Researcher: The target is the crossover junction endodeoxyribonuclease RuvC from Actinomycetes: MRVVGVDPGLTMCGLAAVDVETNRRATLVDVTVVGTPPDVPLDKRLLAIAEGIDAWLDRHEPDVVAIERVFSQLNVSTVMGTAQASGIVIAAAARRGIPVALHTP

The starting binder is a nanobody, numbered sequentially along its chain: DVQLQASGGGSVQAGGSLRLSCVASQNNIFANYVGWYRQVPGSQRERVALILGRYKEYAGSVEGRFTISRDNAKNSIYLQMNNLKPEDSAVYYCRAFFPREYWGQGTQVTVSS

Modeller: Every structure and binding outcome here is computed rather than measured.

Researcher: If you tried R54Y, E57Q and P99L in the binder, what would you anticipate for binding?

Modeller: Essentially no predicted change, so the starting sequence remains the working design. Binder position 54 trades a salt bridge with target E51 for packing against it, and position 57 has no steady contact either way. In CDR3, P99 only grazes target M12, whereas leucine rests on target V33. Gains and losses may cancel.

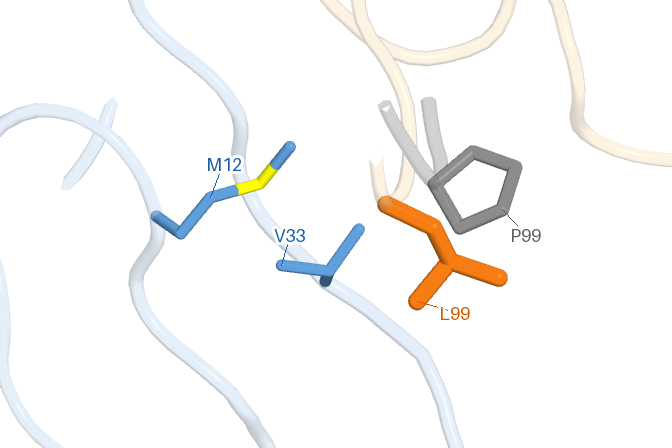
P99L beside target M12 and V33, with the old side chain gray, the new one orange and target residues blue. In every panel, a dashed line is a polar contact in that particular model; the description keeps to bonds found in a majority of the models.

Researcher: Is G53R with Y55A a neutral change?

Modeller: No, it's predicted to be detrimental, and neither is kept. In CDR2, G53 has no steady contact and Y55 lies against target K44. The mutant cannot be placed reliably, so there are no new contacts to interpret. Crowding by arginine or loss of the tyrosine's packing could be responsible.

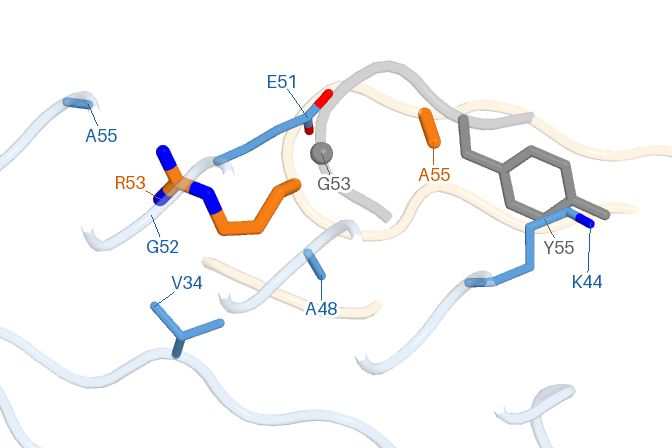
G53R and Y55A, with target K44, A48, E51 and G52.

Researcher: Does binding get worse or better with A31K, Y55S and E57D?

Modeller: Better, the prediction says, and all three enter the working design. Binder position 55 leaves target K44 and, as serine, just brushes target L47. Binder D57 now meets K44, where the longer glutamate had no steady contact, and K31 comes lightly against target T32. Binder L50 also gains packing with target V40, and binder R54 adds packing and a backbone hydrogen bond to target E51. A smaller residue at 55 may let CDR2 settle against this helix, though no single mutation can take the credit.

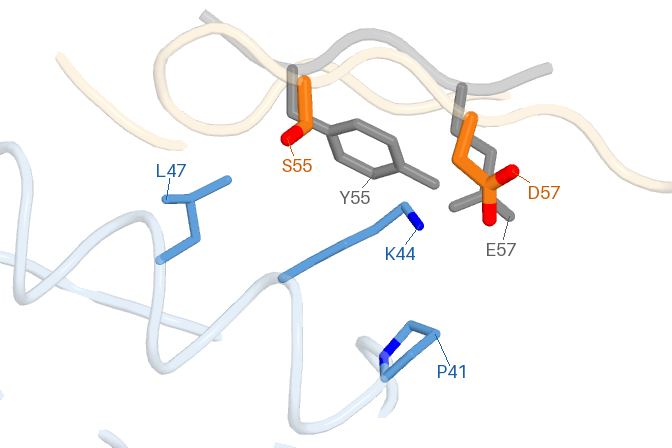
Y55S and E57D, with target P41, K44 and L47.

Researcher: What would you anticipate from V34G with G53T?

Modeller: A predicted improvement, and both are carried forward. Binder G53 hardly reaches target E51, while threonine packs against it. Binder position 34 has no steady contact before or after, but its neighbours N32 and Y33 gain packing with target V34 and T36, respectively. Against that, Y33 leaves target V40, the framework loses hydrogen bonds to target D39, and binder K31 nears the like-charged target R59. The benefit could come from the threonine, a CDR1 adjustment around the glycine, or both.

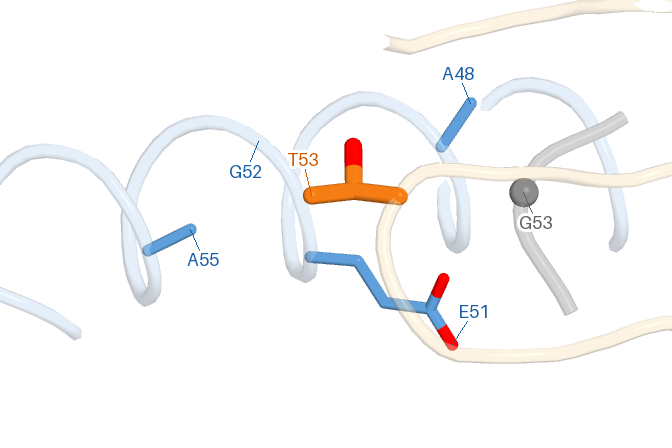
G53T, with target A48, E51, G52 and A55.

Researcher: Is the K31D, R54S, S55Y mutant neutral for binding?

Modeller: No, it's predicted to be far worse, and is dropped. In the working design, binder S55 now hydrogen-bonds to target E51, and R54 lies along the helix to form a salt bridge with target D58. Serine at 54 bonds to E51 but loses that reach. Tyrosine at 55 exchanges its bonds for packing against target K44 and L47, and binder D57 loses its salt bridge to K44. Binder D31 has no steady contact. The bulky ring may disrupt CDR2's polar network.

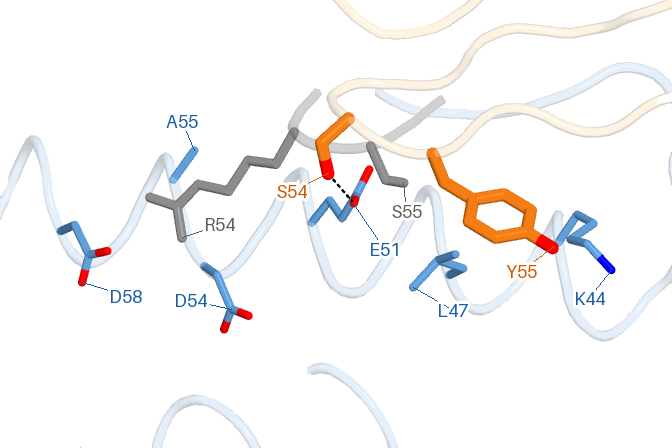
R54S and S55Y, with target K44, L47, E51 and D58.

Researcher: Is binding worse or better with S55K, D57M and R95K?

Modeller: Far worse by prediction, so the working design stands. The original residues bond to target E51, K44 and D39, respectively, and the mutant has no dependable placement. Adding a lysine near target K44 while removing its acidic partner could create repulsion, but that is an inference.

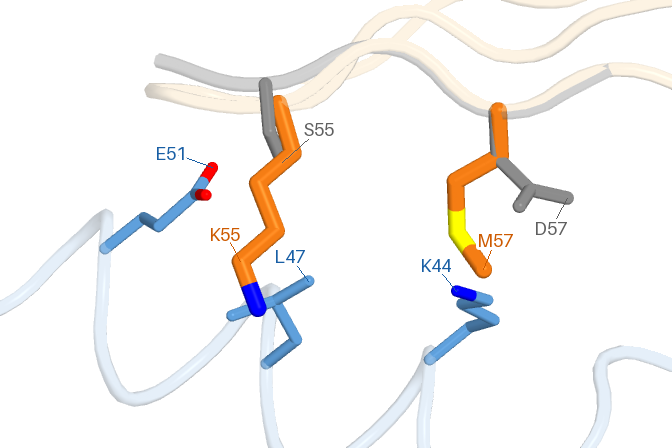
S55K and D57M laid onto the earlier design's pose, with target K44, L47 and E51.

Researcher: What outcome would you expect from L52Q, R54S and P99W?

Modeller: A predicted decline, so none is kept. Binder L52 sits against target L47 and A48; glutamine keeps A48 and bonds to the backbone of target K44, but gives up L47. Binder S54 again cannot reach target D58. At binder position 99, proline's contact with target M12 gives way to tryptophan spread over target V31, T32 and V33. The nonpolar helix patch may prefer leucine, though this mutant doesn't isolate that.

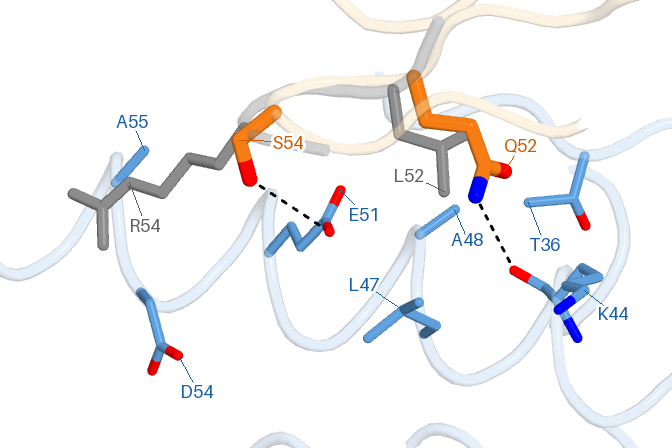
L52Q and R54S, with target K44, L47, A48 and E51.

Researcher: Is F97T neutral as far as binding goes?

Modeller: Yes, neutral in the prediction, and F97 stays. Its ring covers target T11, G35, T36 and P37. Threonine retains P37 and hydrogen-bonds to the backbone of G35, which may compensate for the smaller contact surface.

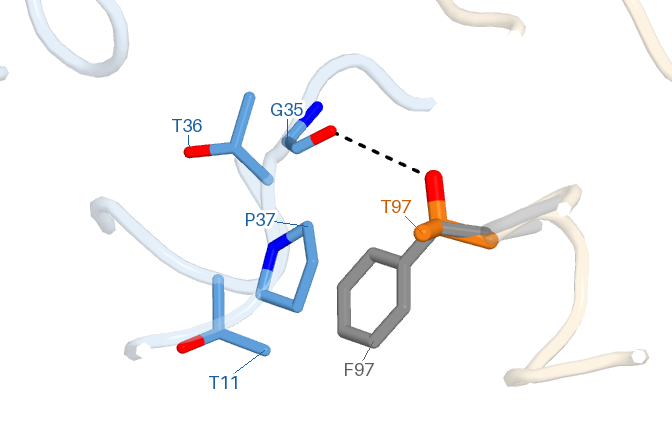
F97T, with target T11, G35, T36 and P37.

Researcher: Do D57E and R95K make binding worse or better?

Modeller: Worse, as modelled, and both are set aside. Binder position 57 still forms a salt bridge with target K44, and 95 still touches target P37 and pairs with D39. Binder Y33 loses target T36 while the framework gains bonds to D39, so the contacts don't readily explain the decline. Side-chain length and shape may matter beyond charge.

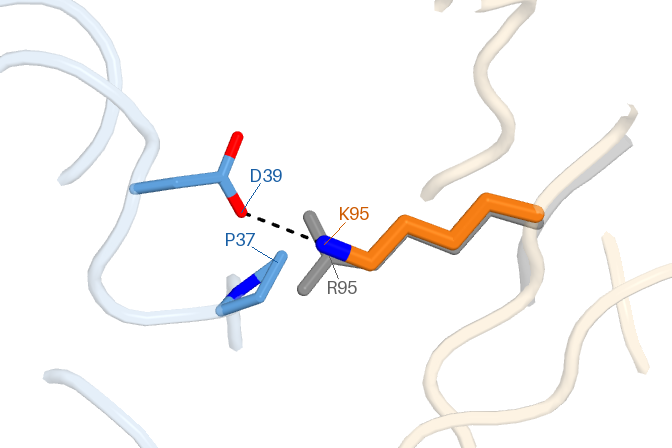
R95K, with target P37 and D39.

Researcher: If you tried T53G with R54S, what would you anticipate?

Modeller: Essentially no change in predicted binding, so the working design stays. Glycine loses most of the contact with target E51. Serine gives up the salt bridge to target D58 but adds a hydrogen bond to E51, while binder N32 and Y37 gain bonds to the target's G35 backbone and D39. Apparently T53 and R54 can be replaced together, which cautions against blaming R54S for the earlier declines.

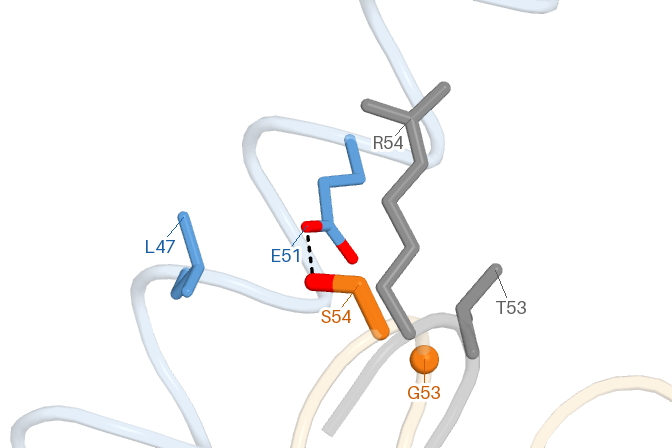
T53G and R54S, with the old binder laid onto the new pose beside target L47 and E51.

Researcher: Is N32K with R54Y a neutral change?

Modeller: No, it's predicted to be strongly detrimental, and is discarded. Lysine keeps binder N32's hydrogen bonds to target T32 and the V33 backbone, but loses its packing with target V34. Tyrosine at 54 retains only packing against target E51. The whole binder shifts, and its L52 leaves target L47. Since R54Y appeared in a neutral mutant earlier, N32K is a suspect, but the surrounding sequence has changed since then.

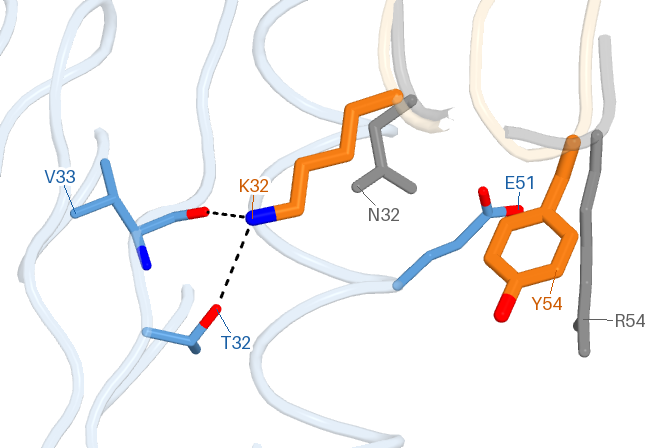
N32K and R54Y, with the old binder laid onto the new pose beside target T32, V33 and E51.

Researcher: Does binding get worse or better with D57Y alone?

Modeller: Worse, according to the prediction, so D57 stays. Tyrosine lies against target K44 and L47 but cannot replace the aspartate's salt bridge to K44. Even with binder R47 gaining bonds to target D39, the exchange is unfavourable, suggesting that this lysine is better met by a short acid than by a ring.

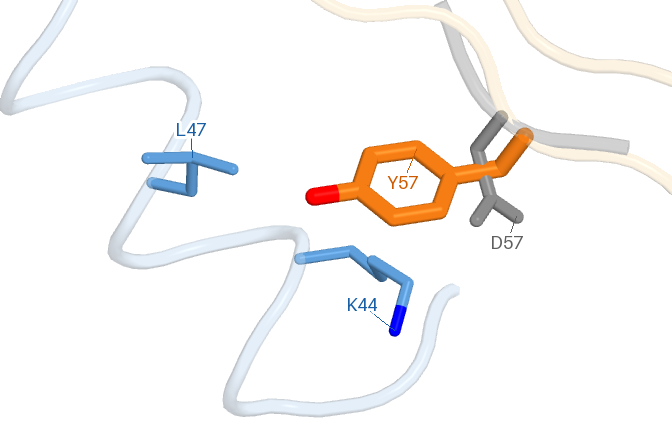
D57Y, with target K44 and L47.

Researcher: What would you expect from S55V with F98Y?

Modeller: A decline in computed binding, and neither is adopted. Either ring at binder position 98 rests on target V33. Valine, lacking a hydroxyl, contacts target K44 and L47 instead of bonding to E51, and binder R54 loses target A55 and D58. That points toward position 55, without clearing F98Y.

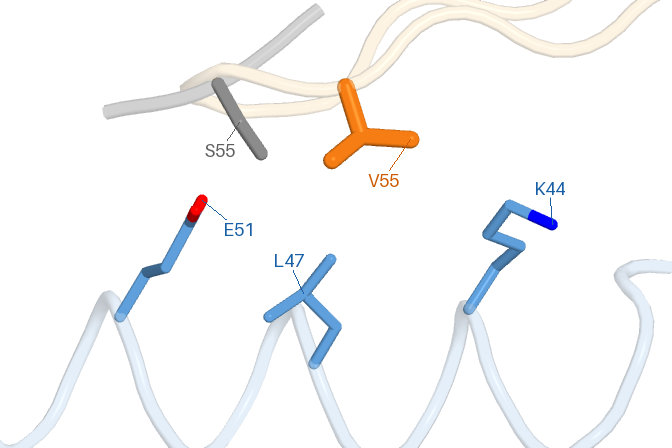
S55V, with target K44, L47 and E51.

Researcher: Is Y33W neutral for binding?

Modeller: No, it's predicted to be beneficial, and joins the working design. In CDR1, tyrosine contacts target T36 and P37, while tryptophan contacts only P37. Binder L52 gains packing with target E51, and binder R47 with target K44, despite their like charges. The contacts give no obvious reason for the gain, but aromatic rings stack well on proline, and the broader indole may cover P37 better.

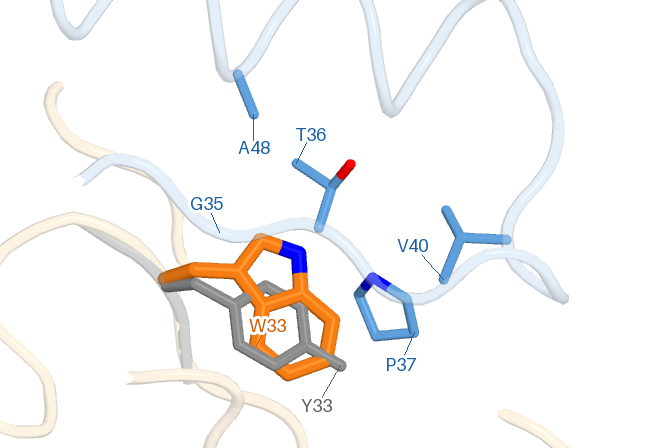
Y33W, with target G35, T36, P37 and V40.

Researcher: Is binding worse or better with R100G?

Modeller: Most likely neither, by prediction, so R100 remains. This CDR3 arginine only skims target M12, and glycine has no steady contact. Binder F98 also loses its packing with target V33, suggesting that neither contact contributes much.

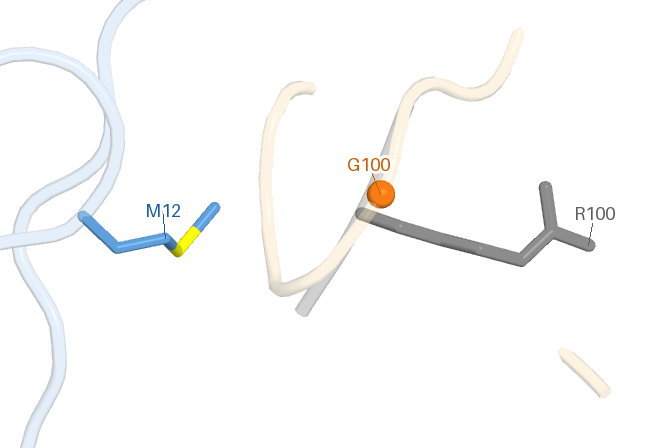
R100G, with target M12.

Researcher: If you tried S55H, what would you anticipate?

Modeller: A predicted decline, so serine is retained. Histidine keeps the backbone hydrogen bond to target E51 and leans on target L47, but loses serine's other bond to E51. Binder R54 also loses its packing with E51, and N32 its bond to target T32. This single mutation supports the idea that a small hydroxyl side chain suits the site.

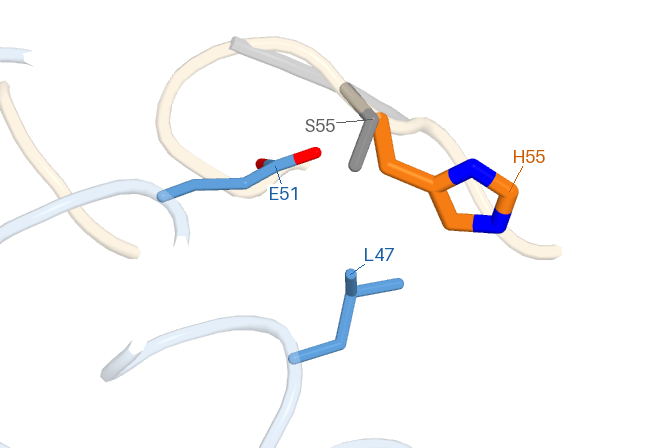
S55H, with target L47 and E51.

Researcher: Is R95L a neutral change?

Modeller: No, it's modelled as detrimental, and R95 stays. The arginine lies against target P37 and forms a salt bridge with target D39. Leucine, shorter and uncharged, loses the bridge and scarcely reaches the proline. Both reach and charge seem useful at this target loop.

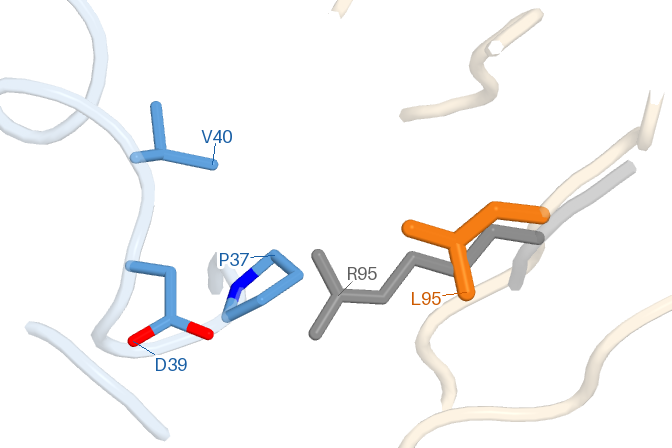
R95L, with target P37, D39 and V40.

Researcher: Does binding get worse or better with R54N and D57M?

Modeller: Far worse, the prediction indicates, and neither is kept. Asparagine preserves only the backbone bond to target E51, losing arginine's packing and its bridge to target D58. Methionine touches target K44 and L47 but has no charge to pair with the lysine. Losing salt bridges toward both ends of the helix may explain the size of the drop.

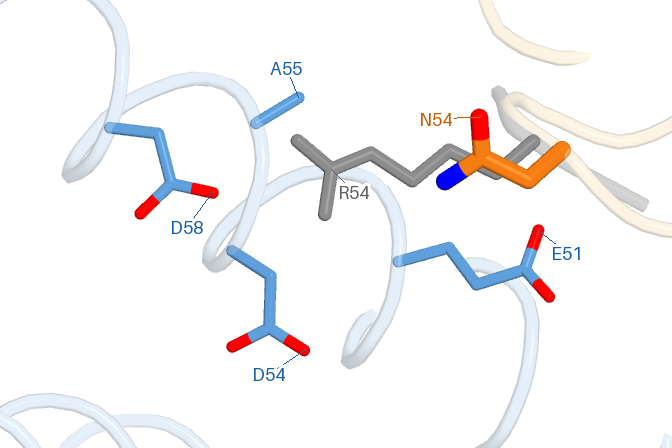
R54N, with target E51, D54, A55 and D58.

Researcher: What would you anticipate from W33K with L50M?

Modeller: A large predicted decline, leaving the working design unchanged. Binder W33 rests on target P37, whereas L50 only brushes target V40 and K44. No trustworthy arrangement emerges for the mutant. Replacing the ring over the proline with a flexible, charged chain is a plausible cause, though L50M may contribute.

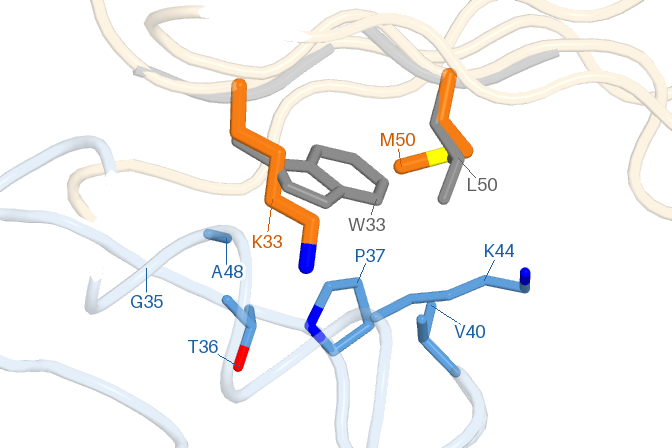
W33K and L50M laid onto the earlier design's pose, with target P37, V40 and K44.

Researcher: Which design comes out best overall?

Modeller: The one carrying A31K, Y33W, V34G, G53T, Y55S and E57D. It has a confidently modelled interface and is predicted to bind far better than the start: DVQLQASGGGSVQAGGSLRLSCVASQNNIFKNWGGWYRQVPGSQRERVALILTRSKDYAGSVEGRFTISRDNAKNSIYLQMNNLKPEDSAVYYCRAFFPREYWGQGTQVTVSS

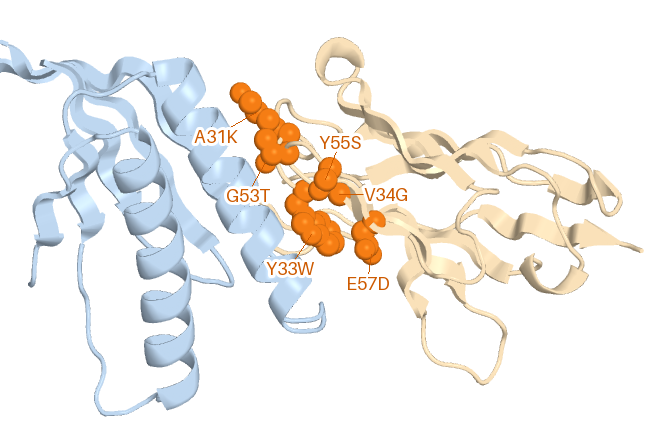
The final complex, with the target pale blue, the binder pale orange and side chains that differ from the start as orange spheres.

Researcher: What does this target want from a binder?

Modeller: Along the target helix, the predictions favor a short acid at binder position 57 for target K44 and a serine at 55 for target E51. Leucine at 52 covers target L47 and A48, though its contribution is never isolated. Binder T53 and R54 add packing and a bridge to target D58, but glycine and serine together do about as well.

At the target loop, they favor tryptophan at binder position 33 over P37 and arginine at 95 reaching D39. Binder N32 hydrogen-bonds to the adjoining target strand and seems worth keeping. There is more freedom at binder position 97, which accepts phenylalanine or threonine, and at 100, which tolerates glycine.

They disfavor larger or nonpolar residues at 55 and removing the charge from D57 or R95. Lysine at binder position 32, 33 or 95 appears only in poorer mutants, always alongside other mutations. Above all, trading CDR2's polar bonds for packing against target K44 and L47 repeatedly goes with weaker predicted binding.